Scientist: How does an antibody grip a site where greasy side chains sit among charged groups and exposed backbone? The target is an AbrB/MazE/SpoVT family DNA-binding domain-containing protein from Ignisphaera.

Its sequence is: MEQTLSKKIRVREVEVRRIIGKKNVKNKTYSYEYYTLSLNLYVPRNIVERYGYEFVVIRDEDKGIITLMPKKLAEEQGIISK

The starting Fv is: VH: QVQLQESGPGLVKPSETLSLTCTVSGFTDPDWNIHWVRQAPGKGLEWLGVIFFIGLIIYNTPFTSRLTISVDTSKNQFSLKLSSVTAADTAVYYCARVYYNAFVHWGQGTLVTVSS VL: EIVLTQSPDFQSVTPKEKVTITCRASQSVDTNLHWYQQKPDQSPKLLIKHASTLQSGIPSRFSGSGSGTDFTLTINSLEAEDAATYYCQQSRSFQLTFGQGTKLEIK

Predicted complex (target, then binder):
């Protein structure tokens, strides 16, 4: 459910999905699991017009925070380099 | 126009904690980064770490056990704490801001002397 | 860790002469190499960014070149105000490092 905190701030609840797969190799069965977020995010037009199409995903595993931001902004602030 | 100013005590005793503040003015953009760099007297520049507006903090590896970088965004104040100091930590300490990977804005620096 | 080694450590130079300072990286930094000038009791000042791009407000007598591991800062006609210490800095790694510095004096 999306909530509006201000005209420029939206909050959407999402849930991680646990995916369990099995793989048979010769006479052994291997089980594996991974966790995903299934996101269909609409990017506001003004953000695409200002920053373009390229985004980066930053995973801070120490804080447990995942950030999506325009690549151009990440380059400007020095979060990524070339 | 962004301006950076370091402040803190000029003298710290060995084994104690060095605490510095960087006050940022002219800060109109919600996007920012603040780096800490030091320079021992007569020596070169040494990068200590950075805090980004998204809450990401990166320390220079040798300092990870002694260094804490933080921010109080309500006051536009950035803090550096370095614990268990020795004479080797005597230096001019700078805060600085990066644009496109280069240090464009620097504070004036503040000298911290570690002495018994 | 990416180590940056500058040459020379010190140089005494006659005004109007061309000055060349080199910076060698222990591994490739592509063009993520920047140059700073620091005068006594002052903060560093950005001169050249990304190996060869002159920072706004810096005199055109300063130029930079190189990529990979070998980089050069050139001052085409040294002026008295250029007496300072010069540092290279790499940003290819999040462990940012500086060269040890090159001090220029006027003869």
């Amino acid at each position: 459910m999306e909530q509006t905190l201000s005209k420029k701030i939206r909050v959407r609840e999402v849930e991680v999905r646990r995916i369990i797969g099995k793989k048979n190799v010769k006479n052994k069965t291997y089980s594996y699991e991974y966790y995903t977020l299934s996101l269909n995010l609409y990017v506001p037009r003004n953000i695409v017009e200002r920053y373009g199409y390229e985004f980066v995903v930053i995973r801070d595993e120490d804080k447990g925070i995942i950030t999506l931001m325009p690549k151009k902004l990440a380059e400007e602030q020095g979060i990524i380099s070339k | 126009q962004v301006q950076l100013q370091e402040s803190g005590p000029g003298l710290v005793k060995p084994s104690e904690t060095l605490s510095l503040t960087c006050t940022v003015s002219g800060f109109t953009d919600p996007d920012w980064n603040i780096h800490w760099v030091r320079q021992a007297p007569g020596k070169g520049l040494e990068w200590l770490g950075v805090i980004f507006f998204i809450g990401l903090i990166i320390y220079n590896t040798p300092f990870t056990s002694r260094l804490t970088i933080s921010v109080d965004t309500s006051k536009n104040q950035f803090s550096l704490k370095l614990s268990s100091v020795t004479a080797a930590d005597t230096a001019v300490y700078y805060c600085a801001r990066v644009y496109y990977n280069a240090f464009v804005h620097w504070g004036q620096g503040t000298l911290v002397t570690v002495s018994s | 860790e990416i180590v940056l080694t500058q040459s020379p450590d010190f140089q005494s130079v006659t005004p109007k002469e061309k000055v060349t300072i080199t910076c060698r990286a222990s591994q490739s930094v592509d063009t993520n190499l920047h140059w700073y000038q620091q005068k006594p009791d002052q903060s560093p000042k950005l001169l050249i960014k990304h190996a060869s791009t002159l920072q706004s407000g810096i005199p055109s007598r300063f130029s930079g070149s190189g990529s990979g591991t070998d980089f050069t800062l050139t001052i085409n006609s040294l002026e008295a105000e250029d007496a300072a210490t010069y540092y290279c800095q790499q940003s290819r790694s999040f462990q940012l490092t500086f060269g040890q510095g090159t001090k220029l004096e006027i003869k």

Colleague: Every structure and effect here comes from computational prediction rather than measurement. Numbering is sequential along the heavy chain (HC) and light chain (LC). Initially, HC F52, F53 and I54 cover a largely nonpolar patch including target I58, M69, L73 and I79, while HC N33 and Y100 hydrogen-bond to target Q77 and E76, respectively.

Scientist: Call the best design at each point the parent. Which binds more tightly, HC V98T or the start?

Colleague: The mutant, by prediction, so it becomes the parent. In CDR-H3, valine grazes target E76, Q77 and G78, and the more polar threonine grazes only the first two. The benefit may be indirect, as HC I54 gains packing against target T67, and HC N101 against target G78.

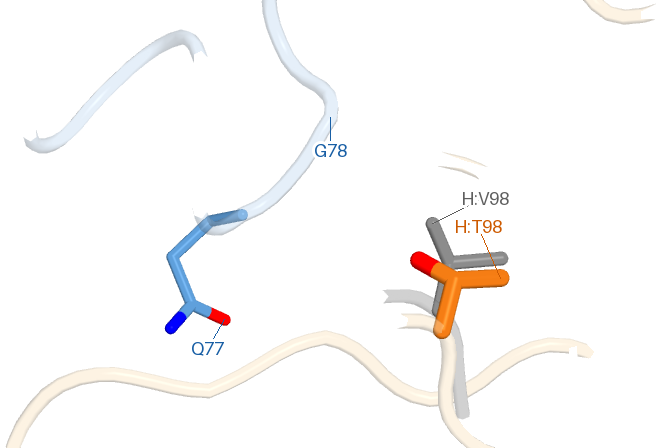
HC V98T is shown with the old side chain gray, the new one orange, and target Q77 and G78 blue. Only one of the repeated predictions is pictured each time, with dashes for its possible hydrogen bonds; the text goes by what most predictions agree on, which may be fewer bonds.

Scientist: Would HC F52S be a stronger or weaker candidate?

Colleague: Far weaker, the prediction says. This CDR-H2 ring lies against target G78 and I79, and with serine no reliable pose emerges. Glycine leaves backbone exposed, which a flat ring probably covers much better.

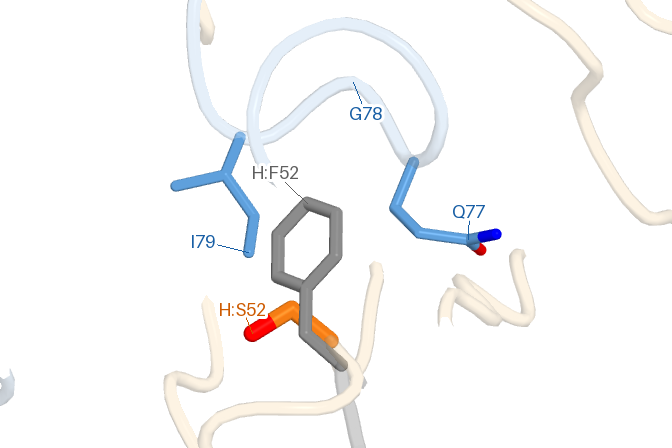
HC F52S is laid onto the parent's pose beside target Q77, G78 and I79.

Scientist: Describe how HC F52A with HC F53L binds.

Colleague: Much more weakly than the parent, as modelled. One ring covers target G78 and I79, the other M69, L73 and Q77. Without them the placement is uncertain, and the blame cannot be divided.

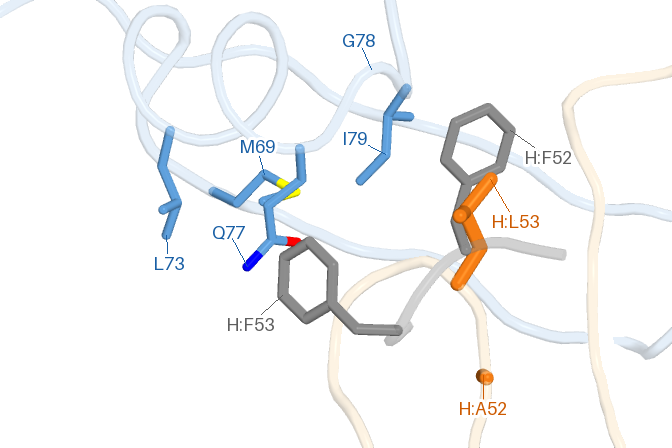
HC F52A and F53L appear with target M69, L73, Q77, G78 and I79.

Scientist: Which binds more tightly, HC N101G or the parent?

Colleague: Neither; their predictions look equivalent, so the parent stays. The CDR-H3 asparagine rests on target G78, which glycine only brushes, and HC D31 loses its packing against target Q77. Those contacts seem to matter little here.

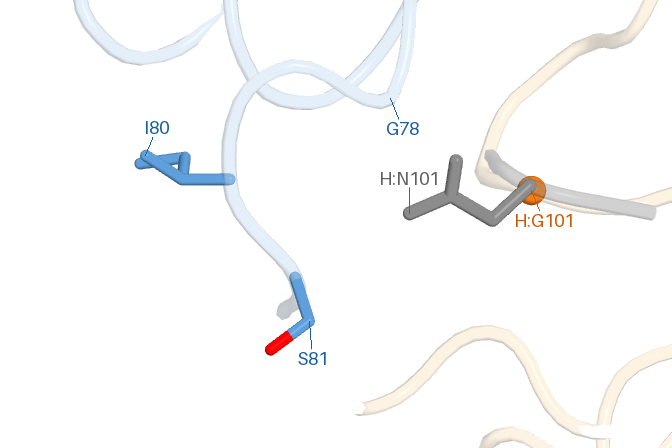
HC N101G is drawn near target G78, I80 and S81.

Scientist: Is HC I54V a stronger or weaker candidate?

Colleague: Weaker, by prediction. Isoleucine in CDR-H2 reaches target T67, M69 and I79, while valine keeps only T67. One carbon less plausibly leaves this nonpolar surface less well filled.

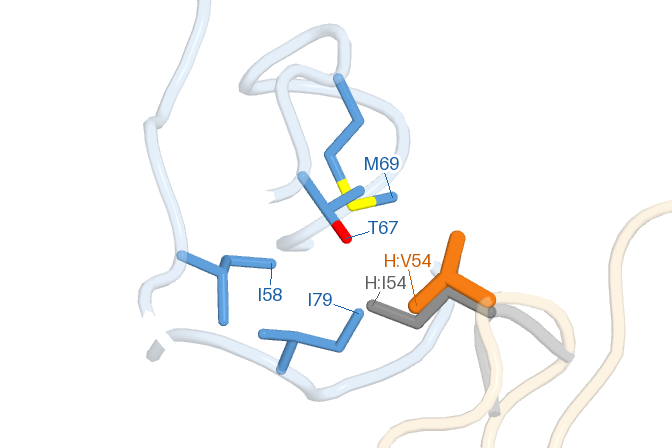
HC I54V is shown with target I58, T67, M69 and I79.

Scientist: How does HC F52Q with LC F94H bind?

Colleague: Far more weakly than the parent, in the prediction. Both rings meet target I79, LC F94 from CDR-L3, and HC F52 also covers target G78. The mutant has no dependable pose. Polar replacements probably suit I79 poorly, but neither substitution is isolated.

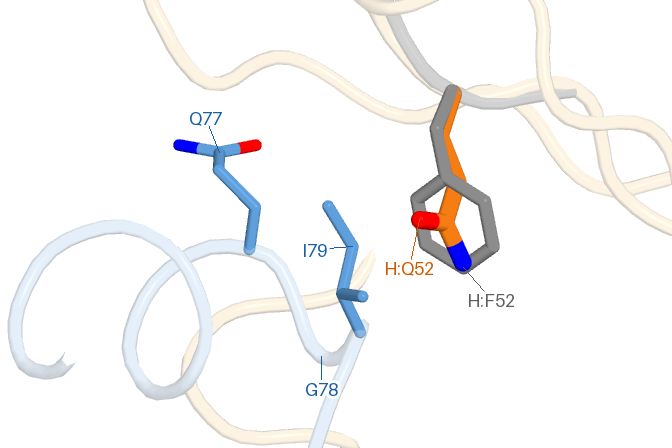
HC F52Q is overlaid on the parent's pose near target Q77, G78 and I79.

Scientist: Between HC F53M and the parent, which holds tighter?

Colleague: The parent is predicted to. Its phenylalanine sits against target M69, L73 and Q77, whereas the mutant cannot be placed with confidence. Methionine is also hydrophobic, so the ring's rigid shape may matter.

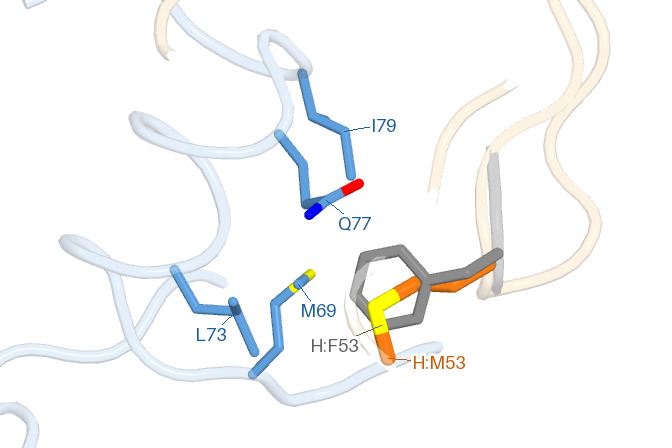
HC F53M appears beside target M69, L73, Q77 and I79.

Scientist: Would HC D31H be stronger or weaker?

Colleague: Far stronger, as computed, and it is carried forward. Both residues at this CDR-H1 position contact target L73 and Q77, but with histidine, HC W32 gains a backbone hydrogen bond to Q77. A mostly neutral ring probably lies beside leucine more comfortably than a carboxylate, which is costly to strip of water.

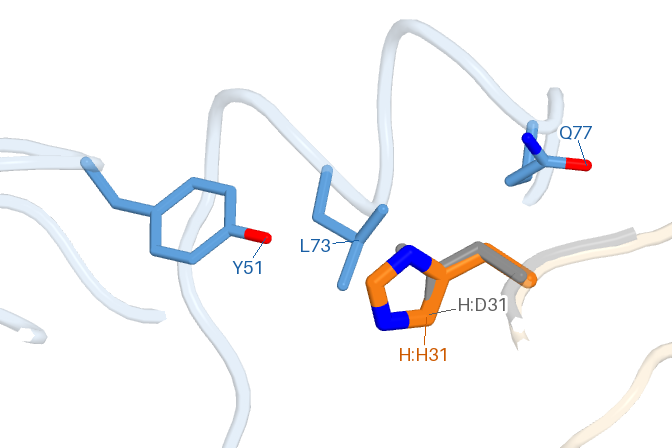
HC D31H is drawn with target Y51, L73 and Q77.

Scientist: Describe HC F52L against that parent.

Colleague: Its predicted binding is much weaker. The ring's packing over target G78 and I79 gives way to an unresolved pose, suggesting that hydrophobicity alone is insufficient here.

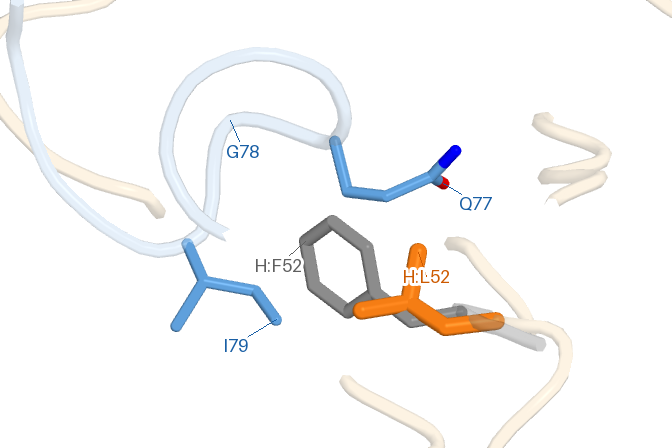
HC F52L is shown near target Q77, G78 and I79.

Scientist: Which binds more tightly, HC D29G or the parent?

Colleague: Neither, by prediction, and the parent stays. This CDR-H1 position makes no lasting target contact with either residue, which fits that indifference.

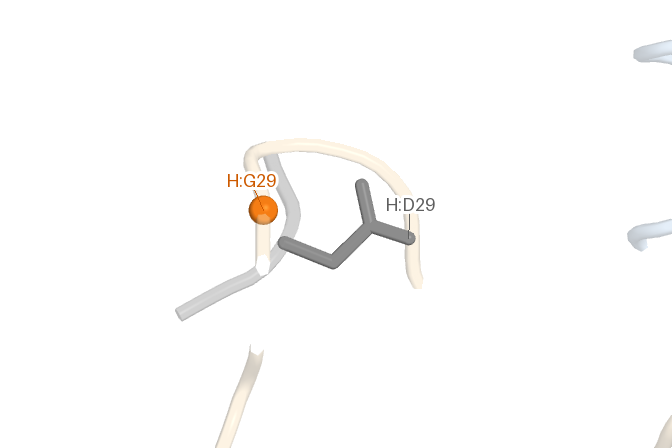
HC D29G appears with no target residue close enough to draw.

Scientist: Is HC F53L alone stronger or weaker?

Colleague: Far weaker, as modelled. Leucine keeps target Q77 but loses M69 and L73. Around Q77, HC H31 trades packing for a backbone hydrogen bond, HC W32 loses its bond, and HC F52 gains packing. That reshuffling apparently cannot replace the ring's nonpolar contacts.

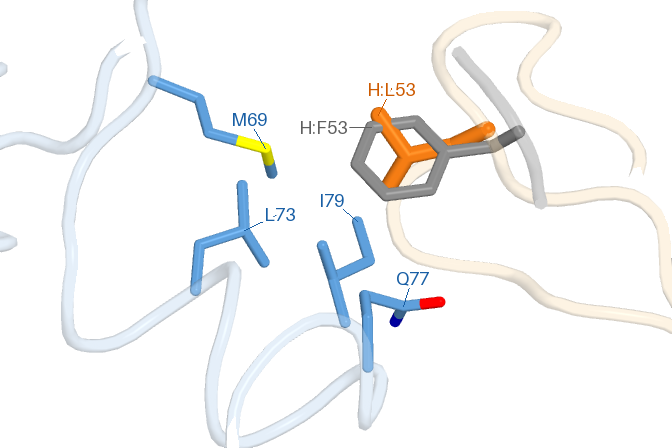
HC F53L is drawn beside target M69, L73, Q77 and I79.

Scientist: How does HC H31L with HC I54G compare?

Colleague: It is expected to bind far more weakly. In the parent, histidine meets target L73 and Q77, and isoleucine meets T67, M69 and I79. The mutant finds no convincing pose. Glycine may leave a gap and loosen the loop, though either substitution could be responsible.

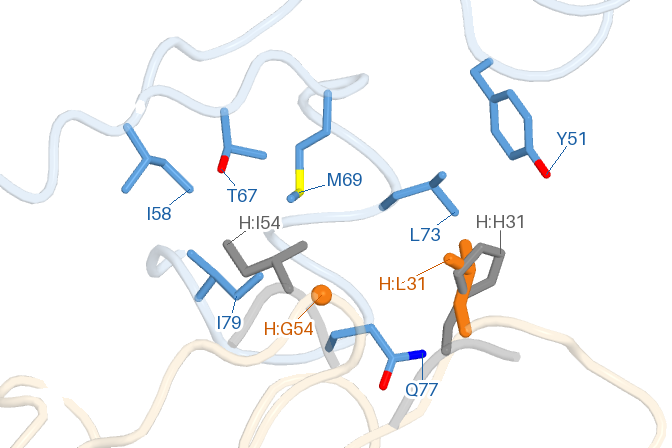
HC H31L and I54G appear among target residues including T67, M69, L73, Q77 and I79.

Scientist: Which holds tighter, HC Y99F or the parent?

Colleague: Neither; the predictions are about equal, so tyrosine stays. It skims target E76 from CDR-H3, and phenylalanine skims E76 and Q77. The hydroxyl seems dispensable.

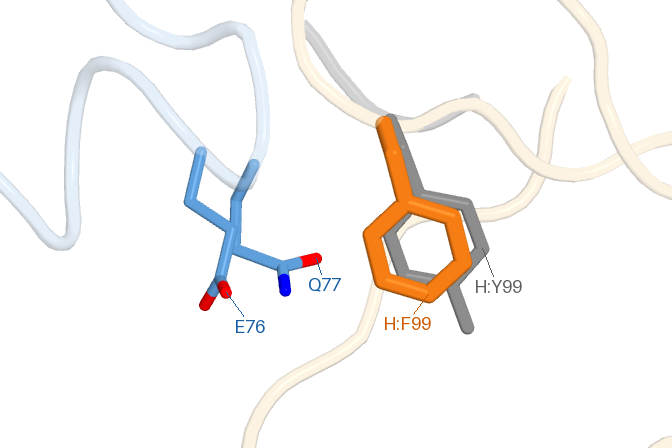
HC Y99F is shown with target E76 and Q77.

Scientist: Would HC N101G with LC Q95E be stronger or weaker?

Colleague: Stronger, by prediction, and both enter the parent. Glycine again loosens contact with target G78, while LC position 95, in CDR-L3, has no stable target contact before or after. HC F52 gains packing against target Q77 as HC H31 and W32 lose their contacts there. HC I54 loses target M69, and HC D29 nears the like-charged target E76.

These contacts do not explain the gain. HC N101G alone is neutral in an earlier parent, which hints at LC Q95E or the combination without settling it.

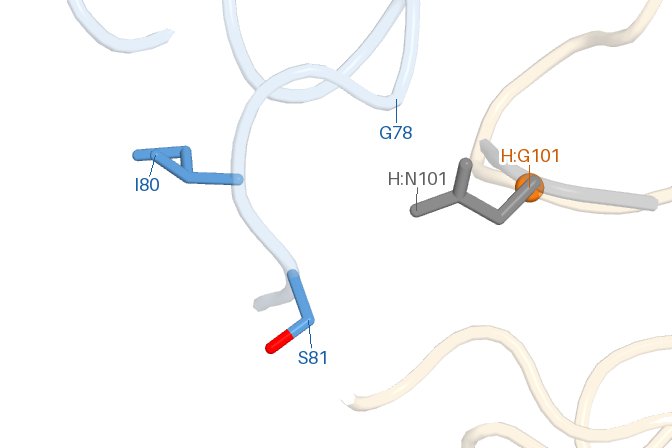
HC N101G appears beside target G78, I80 and S81.

Scientist: Describe how HC I54P binds.

Colleague: Far more weakly than the parent, as computed. Isoleucine rests against target T67, while proline merely brushes M69. Neighbouring HC F53 also loses target M69, L73 and Q77, so proline's constrained backbone may distort the loop.

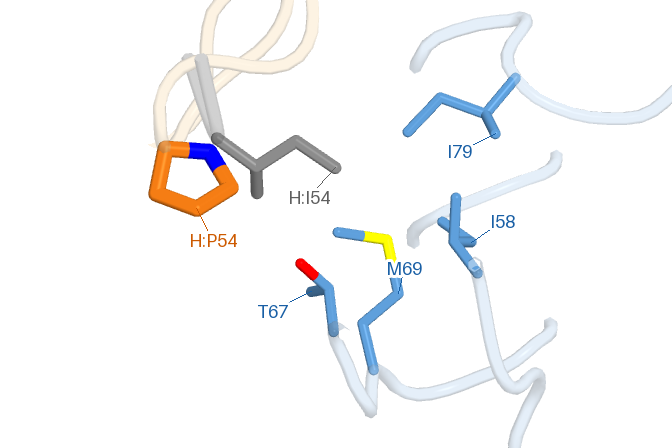
HC I54P is drawn with target I58, T67, M69 and I79.

Scientist: Which binds more tightly, LC N32E or the parent?

Colleague: The parent, in the prediction. The CDR-L1 asparagine grazes target S81 and K82, while glutamate only grazes K82, with no salt bridge evident. HC I54 regains target M69, but LC R92 loses a backbone hydrogen bond to target S81, which may be the greater cost.

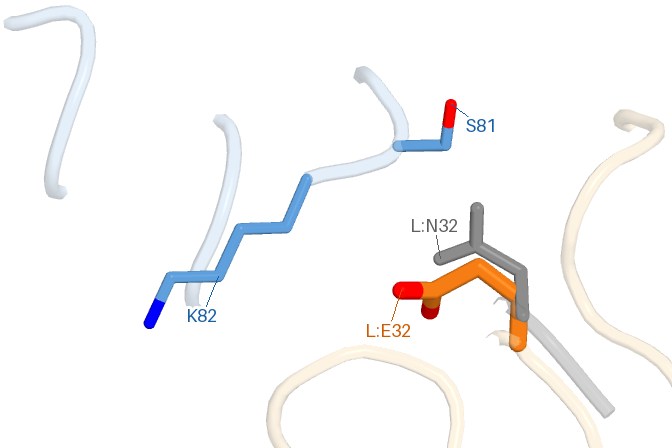
LC N32E is shown near target S81 and K82.

Scientist: Is HC Y100T a stronger or weaker candidate?

Colleague: Weaker, as modelled. Threonine in CDR-H3 keeps both the packing and the backbone-to-backbone hydrogen bond with target E76, but loses E75. LC H50 gains contact with target K82, and HC D29 no longer sits close to target E76, yet tyrosine's reach seems worth more.

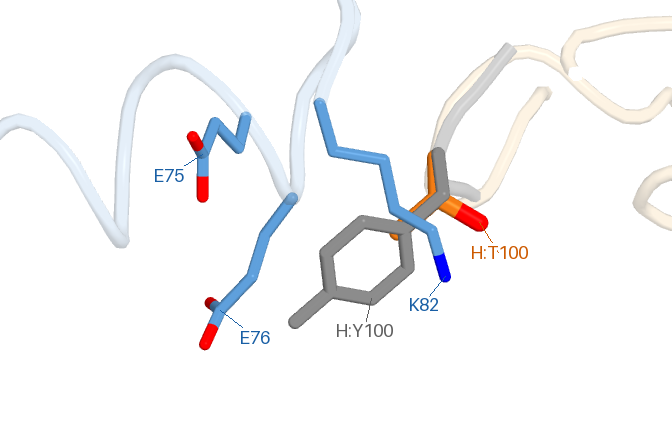
HC Y100T appears with target E75, E76 and K82.

Scientist: Which design ranks highest overall?

Colleague: The one carrying HC V98T, D31H and N101G with LC Q95E. Its predicted binding is far better than the start's, with a confidently modelled interface.

Its sequence is: VH: QVQLQESGPGLVKPSETLSLTCTVSGFTDPHWNIHWVRQAPGKGLEWLGVIFFIGLIIYNTPFTSRLTISVDTSKNQFSLKLSSVTAADTAVYYCARTYYGAFVHWGQGTLVTVSS VL: EIVLTQSPDFQSVTPKEKVTITCRASQSVDTNLHWYQQKPDQSPKLLIKHASTLQSGIPSRFSGSGSGTDFTLTINSLEAEDAATYYCQQSRSFELTFGQGTKLEIK

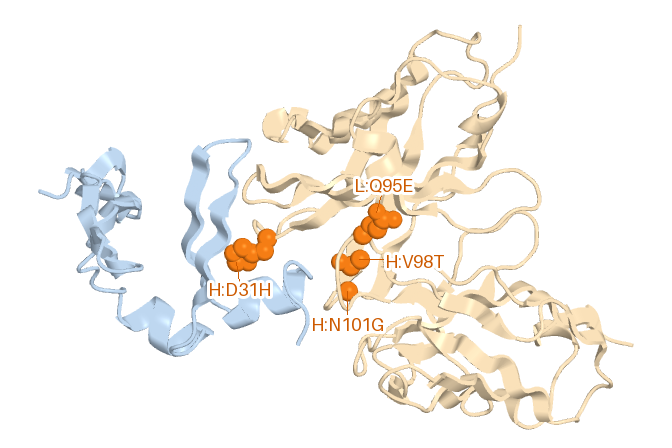
The whole complex shows the target pale blue, the binder pale orange, and side chains that differ from the start as orange spheres.

Scientist: So what does this target want from a binder?

Colleague: The predictions favor phenylalanines at HC 52 and 53, covering target M69, L73 and Q77 through I79. Around them, they prefer isoleucine at HC 54 against target T67, histidine over aspartate at HC 31 beside target L73, threonine over valine at HC 98, and tyrosine at HC 100 across target E75 and E76. The best design also has LC F94 against target I79, and hydrogen bonds from HC N33, HC G55 and LC R92 to target Q77, K63 and S81, respectively, though no mutant isolates their worth.

HC 29, 99 and 101 tolerate the substitutions tried. The predictions argue against replacing either central ring, even with a hydrophobic chain, against shortening HC I54 or putting proline there, and against glutamate at LC 32, despite the nearby target lysine.